Researcher: The binder covers a largely helical, hydrophobic patch with charged edges at the C-terminal end of our target, a sequence from Panpulmonata Integrator complex subunit 4.

The target is: MAAKLKKRALAEFSYVVTEEPPQPVKKLRLIHQATPPVISLNLSSSNSPQETIFLLCKLEESMPIDKEGAEGIYNELVEHLIGERDSIVRCKIISLFARLALVPGFNTQLLADDLLNRLNSETSHKVLSQMLVSAKTVSQMFSPSSPYIQRFMRAAFKNVSNSDHQVRKSCLQLIGCLASCEQQRKDTPASPDWPVSIQEVLTRYISDEDPRVRCSAFEAMACII

The starting minibinder, our first parent sequence, is: MITRKQLRELNEIIRKFAREASDLATPELRREIQFLLNQAEELLKSGSKKSTKEFRRLLRKIFKVLAKVFKREIDDDDDDDRFRRRRRR

The two are predicted to dock like this:
Amino acid sequence: MAAKLKKRALAEFSYVVTEEPPQPVKKLRLIHQATPPVISLNLSSSNSPQETIFLLCKLEESMPIDKEGAEGIYNELVEHLIGERDSIVRCKIISLFARLALVPGFNTQLLADDLLNRLNSETSHKVLSQMLVSAKTVSQMFSPSSPYIQRFMRAAFKNVSNSDHQVRKSCLQLIGCLASCEQQRKDTPASPDWPVSIQEVLTRYISDEDPRVRCSAFEAMACII
Amino acid sequence: MITRKQLRELNEIIRKFAREASDLATPELRREIQFLLNQAEELLKSGSKKSTKEFRRLLRKIFKVLAKVFKREIDDDDDDDRFRRRRRR
Repeated sequence: MAAKLKKRALAEFSYVVTEEPPQPVKKLRLIHQATPPVISLNLSSSNSPQETIFLLCKLEESMPIDKEGAEGIYNELVEHLIGERDSIVRCKIISLFARLALVPGFNTQLLADDLLNRLNSETSHKVLSQMLVSAKTVSQMFSPSSPYIQRFMRAAFKNVSNSDHQVRKSCLQLIGCLASCEQQRKDTPASPDWPVSIQEVLTRYISDEDPRVRCSAFEAMACII
Repeated sequence: MITRKQLRELNEIIRKFAREASDLATPELRREIQFLLNQAEELLKSGSKKSTKEFRRLLRKIFKVLAKVFKREIDDDDDDDRFRRRRRR
């Protein structure tokens, strides 16, 4: 009984978080010399959240794509989000933002600005958690000295005390990643806008009520040491 | 950058959690935690610059091992997790 529950909980946790590291696009390009068919996203034709998810999964399977394709897909995804109420669909779209950030030549700064803006206004815990997961991937595309590192850290600190354990977990994972970048900076950083030290924040959550949050806090501590 | 004073504070926190973690850990993880804590105690007494680097590396490893303990606790959780897909909605 306990061993079965263990394995199921871990598998479901891994699936939900979508933390797989990005794969190098260059190797895939070399394999696919022929021009692939143009992908039709056609989200406006969908009649249900399930159909929309199906289309988004088909898009994901057809990646990687070139810069121009990625820009077109990004614009379509952003347009669809304006009216989309279903949290599962919204989560899927936000996860695809992280995939687009990995496309060579894509305007990652534009995507980071958009994601930071969305983090300020999101009310769904599921979507907010996915935004923080995607933010971790997007933040890895910037140098340690980039002002985006500080902007993502501020967003993480704003959300780390959330009542939802998945949001807290995602924040701690992001904080750990960003703190590693801060330690690599060569210049004297400006005083950060957040009110407490990274160590103080992480220490607060190593005794969190939720074991997933505790695990993420310890992993994040390992990143800053 | 984490200072030596902060490393001492983290070591105190780790020792506090080691007691709690030992009840959740497998015998293998428990032995690994105890072995690492003993090594950390010896390095803490040294005070040299070189031992501070080694102490930092050791603490990083201890935090990773402790994270494994909580991952096993997650595995022990009920399979009623709301993130599991259902046939009905």

Modeller: Its first and third helices lie over target F218, M221, A222 and I225, with R214 and E219 alongside. Every structure and binding outcome here is predicted by modelling, not measured.

Researcher: The first step swaps F70L and D81Q in the binder. F70 rests against target R214, C215 and F218, while D81 grazes R212. What happens?

Modeller: The pair is predicted to be harmless but no help, so the parent sequence stays. The binder shifts, L70 keeps the same partners, and Q81 has none. Leucine seems large enough to cover this spot.

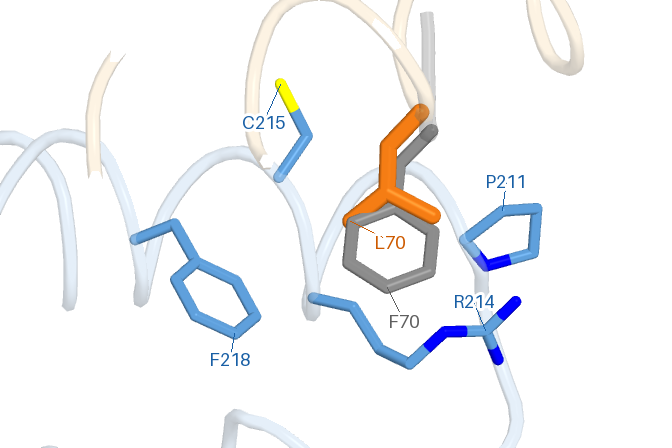
F70L beside target P211, R214, C215 and F218, with the old side chain gray, the new one orange and the target blue. Throughout, dashed lines are the polar contacts of just the one model drawn; the discussion ignores those that don't recur across predictions.

Researcher: Next come R56H, F63V and R72Y. R56 touches target I225, F63 sits among F218, M221, A222 and I225, and R72 has no steady partner.

Modeller: That is a predicted loss, and it is dropped. The binder cannot be placed reliably. Valine may underfill the central hydrophobic site, though any of the swaps could be responsible.

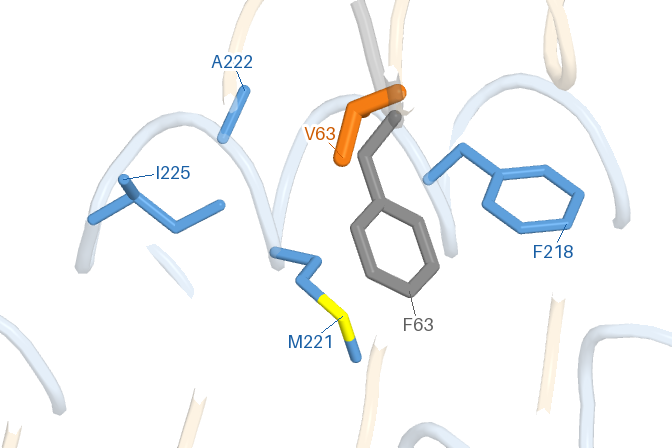
F63V with target F218, M221, A222 and I225.

Researcher: What about R60K alone? The arginine lies against target A222 and I225 and hydrogen-bonds to the I225 backbone.

Modeller: It is predicted to stabilize the complex greatly, and it enters the parent sequence. Lysine keeps the positive charge and the same contacts, so these don't explain the gain.

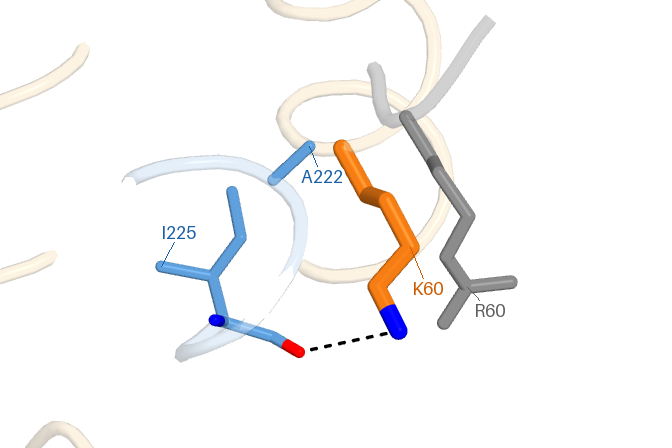
R60K with target A222 and I225.

Researcher: Now E20R, L24E and F70Y. Neither E20 nor L24 holds a target contact, and F70 still covers R214, C215 and F218.

Modeller: Together they are predicted to be helpful, and all carry forward. In a shifted pose, E24 forms a salt bridge with target R214 as binder E73 loses its own, Y70 also reaches P211, and binder K71 pairs with E219. The new charge pairs and wider coverage may outweigh placing R20 near the like-charged R214, but no swap can take sole credit.

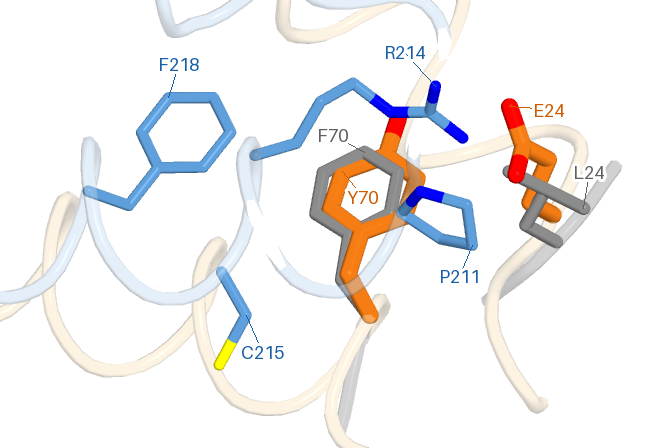
F70Y and L24E with target P211, R214, C215 and F218.

Researcher: And L10V with F63L? L10 touches target Q199, M221 and I225, and F63 occupies the central site.

Modeller: A predicted gain, so both join the parent sequence. V10 touches only I225, while L63 keeps all of phenylalanine's partners. Binder F17 regains a contact with F218 that it lost in the previous step, and R56 hydrogen-bonds to the I225 backbone. The smaller side chains may let the helices settle better.

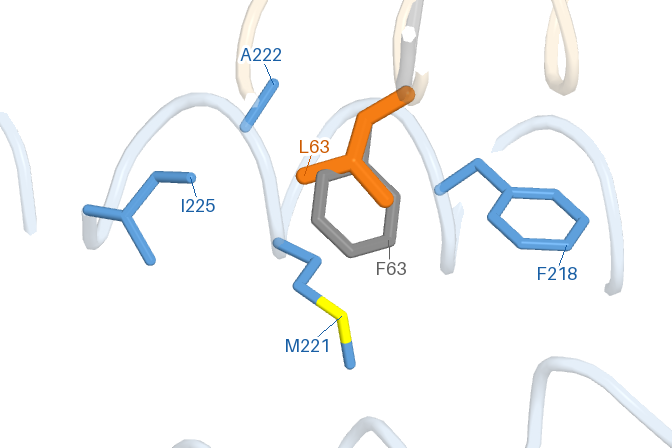
F63L with target F218, M221, A222 and I225.

Researcher: How do E9R and R82F fare? E9 brushes target Q199, and R82, in the fourth helix, has no regular partner.

Modeller: Predicted binding is unchanged, and neither is kept. R9 still only brushes Q199. The pose moves and F82 meets target I88 and K126, but that outlying contact seems to add little.

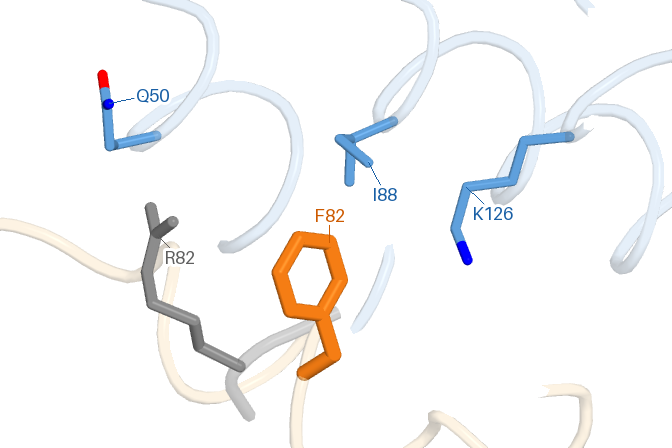
R82F with target Q50, I88 and K126.

Researcher: Suppose E9R comes with M1H, replacing a terminal methionine that has no lasting target contact.

Modeller: The parent sequence stays, as the predicted effect is neutral. H1 skims target P189, R9 skims V196 and Q199, and binder F17 leaves F218. Such glancing contacts probably bury little surface.

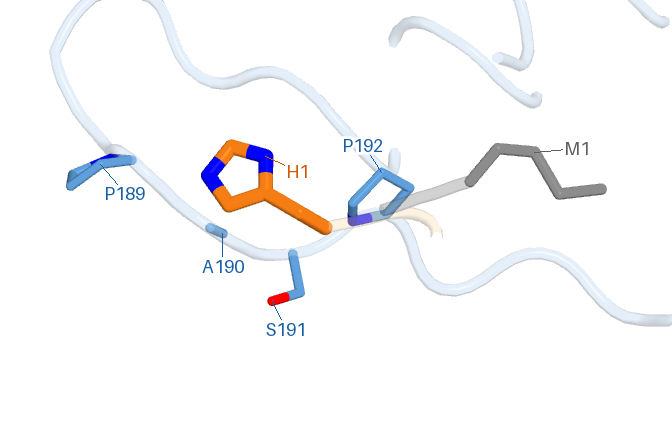
M1H near target P189, A190, S191 and P192, with the old binder overlaid on the new pose.

Researcher: Then take L63Y and A67M. L63 fills the central site, and A67 lies against target C215 and E219.

Modeller: These are predicted to destabilize the complex severely and are discarded. No dependable placement emerges. Both add bulk where the third helix meets the target, and tyrosine brings a hydroxyl into a hydrophobic site, so crowding or buried polarity is plausible.

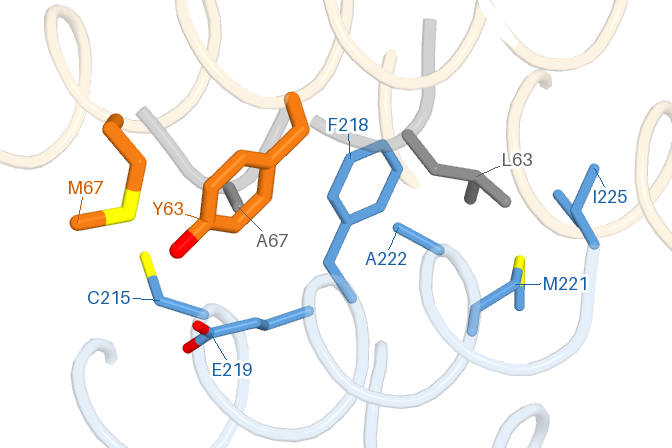
L63Y and A67M with target C215, F218, E219, M221, A222 and I225.

Researcher: What of E9R with I74A? E9 is at the fringe of target Q199, and I74, in a loop, no longer has a steady partner.

Modeller: There is no predicted gain or loss, and neither carries forward. R9 stays at that fringe, A74 is unengaged, and binder R72 leaves R212 as the pose shifts. The charge at position 9 appears to matter little.

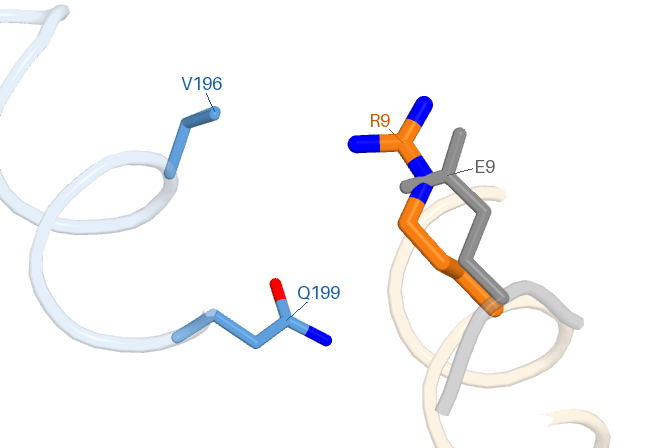
E9R with target V196 and Q199.

Researcher: Next are Y70V and F83Q. Y70 spans target P211, R214, C215 and F218, while F83 has no stable contact.

Modeller: The predicted loss is large, so the parent sequence stands. Q83 is also unengaged, but V70 reaches only P211 and C215. The binder shifts, losing E24's salt bridge and the contacts of A67 and K71 with C215, although E73 pairs with R214 again. Valine is probably too short for a spot that leucine, phenylalanine and tyrosine can cover.

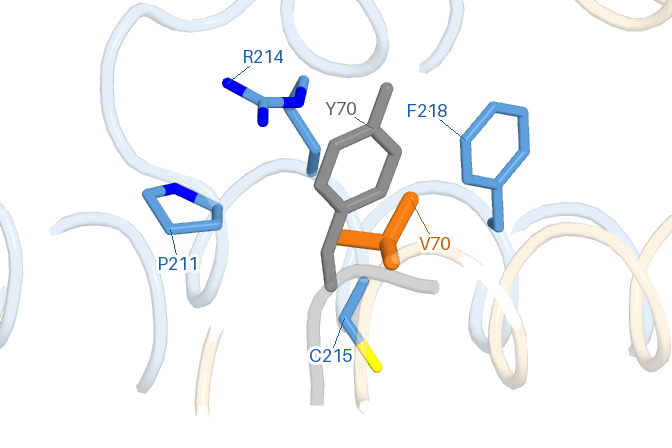
Y70V with target P211, R214, C215 and F218.

Researcher: And R72H by itself? That loop arginine now leans on target P211 and R212.

Modeller: It is predicted to be harmless, with no benefit, and is not kept. H72 loses both contacts, and binder F17 slips off F218, suggesting that these contacts are dispensable.

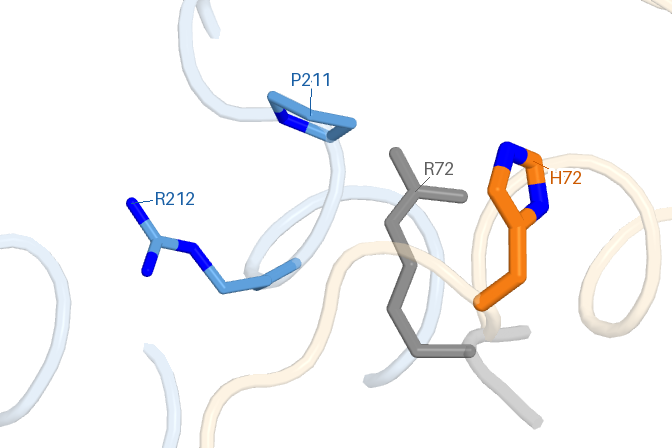
R72H with target P211 and R212.

Researcher: What does Q6E do? The glutamine, in the first helix, just grazes target Q199.

Modeller: The prediction holds level, as does the parent sequence. Glutamate grazes the same residue, probably too lightly for its charge to count.

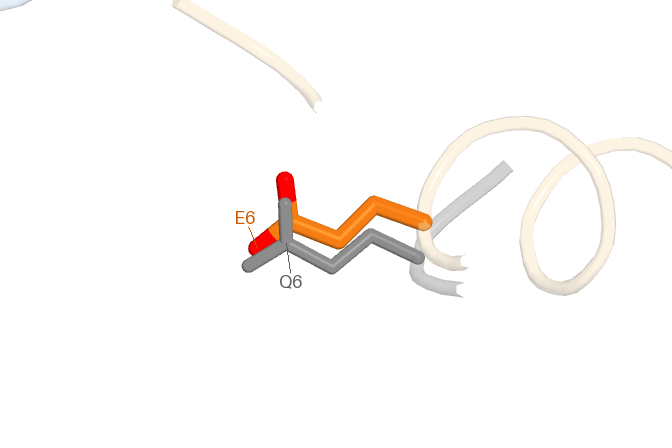
Q6E, with no target residue near enough to draw.

Researcher: Now I74A alone, where isoleucine has no consistent target contact.

Modeller: That swap is predicted to be neutral and is left out. The pose shifts, but alanine has no partner either, so there seems to be little to lose here.

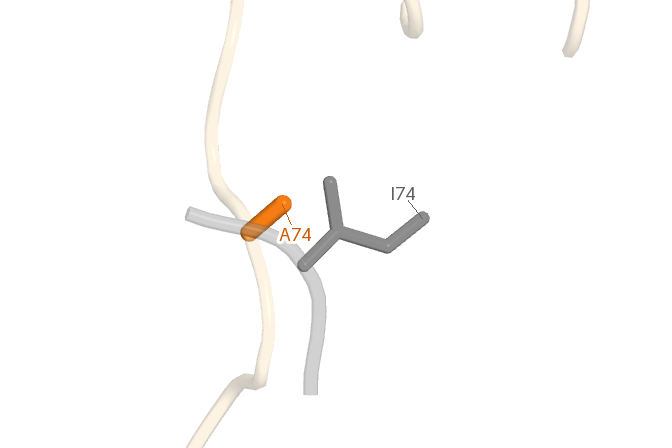
I74A, with no target residue within drawing range.

Researcher: How about Q6E, A18M and A21H together? Q6 skims target Q199, and neither alanine engages the target.

Modeller: Again no predicted change, and none is retained. E6 skims Q199, M18 finds no partner, and H21 brushes S207. Binder E24 loses its salt bridge with R214, so that pairing may not be essential.

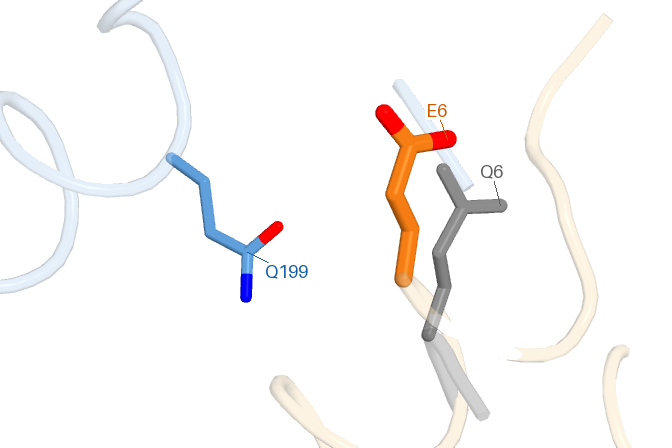
Q6E with target Q199.

Researcher: Consider F17I, E24R and L63F. F17 touches target I206, S207 and F218, E24 pairs with R214, and L63 is in the central site.

Modeller: The set is predicted to be very harmful and is dropped. I17 loses S207, R24 has no partner, and F63 keeps leucine's contacts. In the shifted pose, E73 takes over R214, but binder V10 leaves I225, and the hydrogen bonds from R56 to I225 and from K60 to A222 disappear. Charge reversal near R214 and altered packing could both contribute.

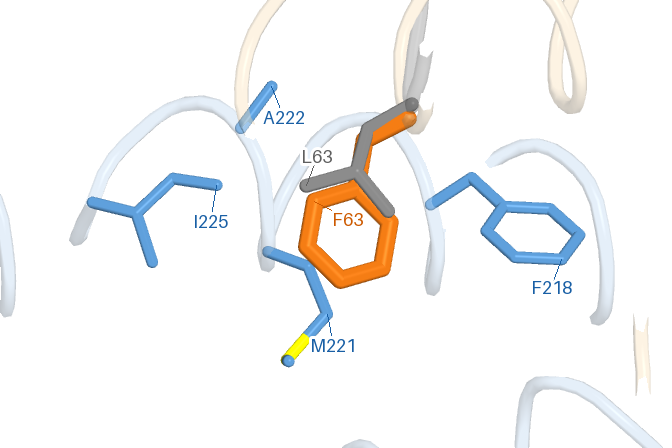
L63F with target F218, M221, A222 and I225.

Researcher: And M1Y, V10I and K60R? M1 is unengaged, V10 touches target I225, and K60 rests on I225 while hydrogen-bonding to its backbone and that of A222.

Modeller: Predicted binding stays about the same, so the parent sequence remains. Y1 is unengaged, I10 touches Q199 instead, and R60 touches both residues but bonds only to I225. Binder R56 loses its hydrogen bond, while L7 gains I225 and D75 pairs with target K169. These gains may compensate, or lysine's earlier advantage may depend on its surroundings.

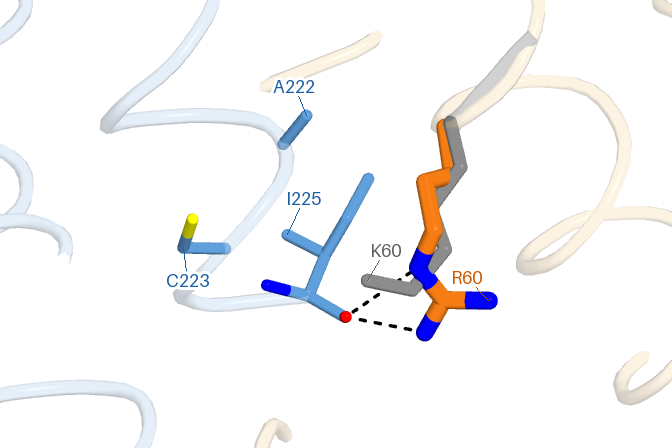
K60R with target A222, C223 and I225.

Researcher: Which design is best overall?

Modeller: The one carrying L10V, E20R, L24E, R60K, F63L and F70Y, a large predicted gain over the start with a confidently modelled interface.

Its sequence is: MITRKQLREVNEIIRKFARRASDEATPELRREIQFLLNQAEELLKSGSKKSTKEFRRLLKKILKVLAKVYKREIDDDDDDDRFRRRRRR

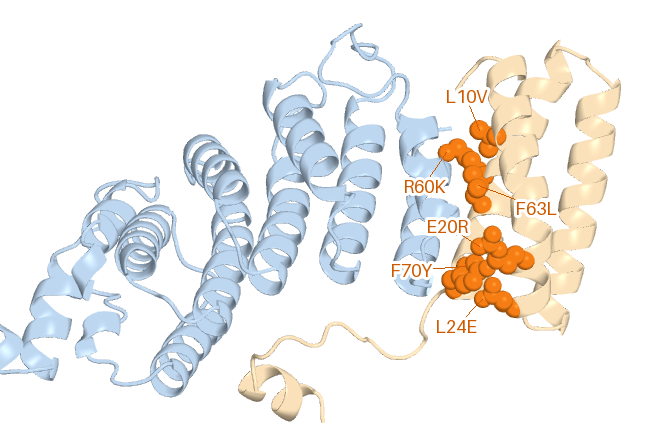
The final complex, with the target pale blue, the binder pale orange and side chains that differ from the start as orange spheres.

Researcher: So what does this target want from a binder?

Modeller: The predictions favor hydrophobic coverage of target F218 through I225, with leucine at binder position 63, supported by V10, F17 and L66, and a small residue at 67. They favor a large side chain such as tyrosine at 70, across target P211, R214, C215 and F218. Positive side chains at 56 and 60 suit the backbone at the target's end, with lysine at 60 giving the clearest single predicted gain. At the edges, an acid at 24 complements target R214 and a lysine at 71 complements E219.

They disfavor valine at 63 or 70, added bulk at 63 and 67, and the combination of F17I, E24R and L63F, although each warning comes from grouped swaps. The swaps tried at peripheral positions such as 1, 6, 9, 72 and 74 offer no predicted benefit.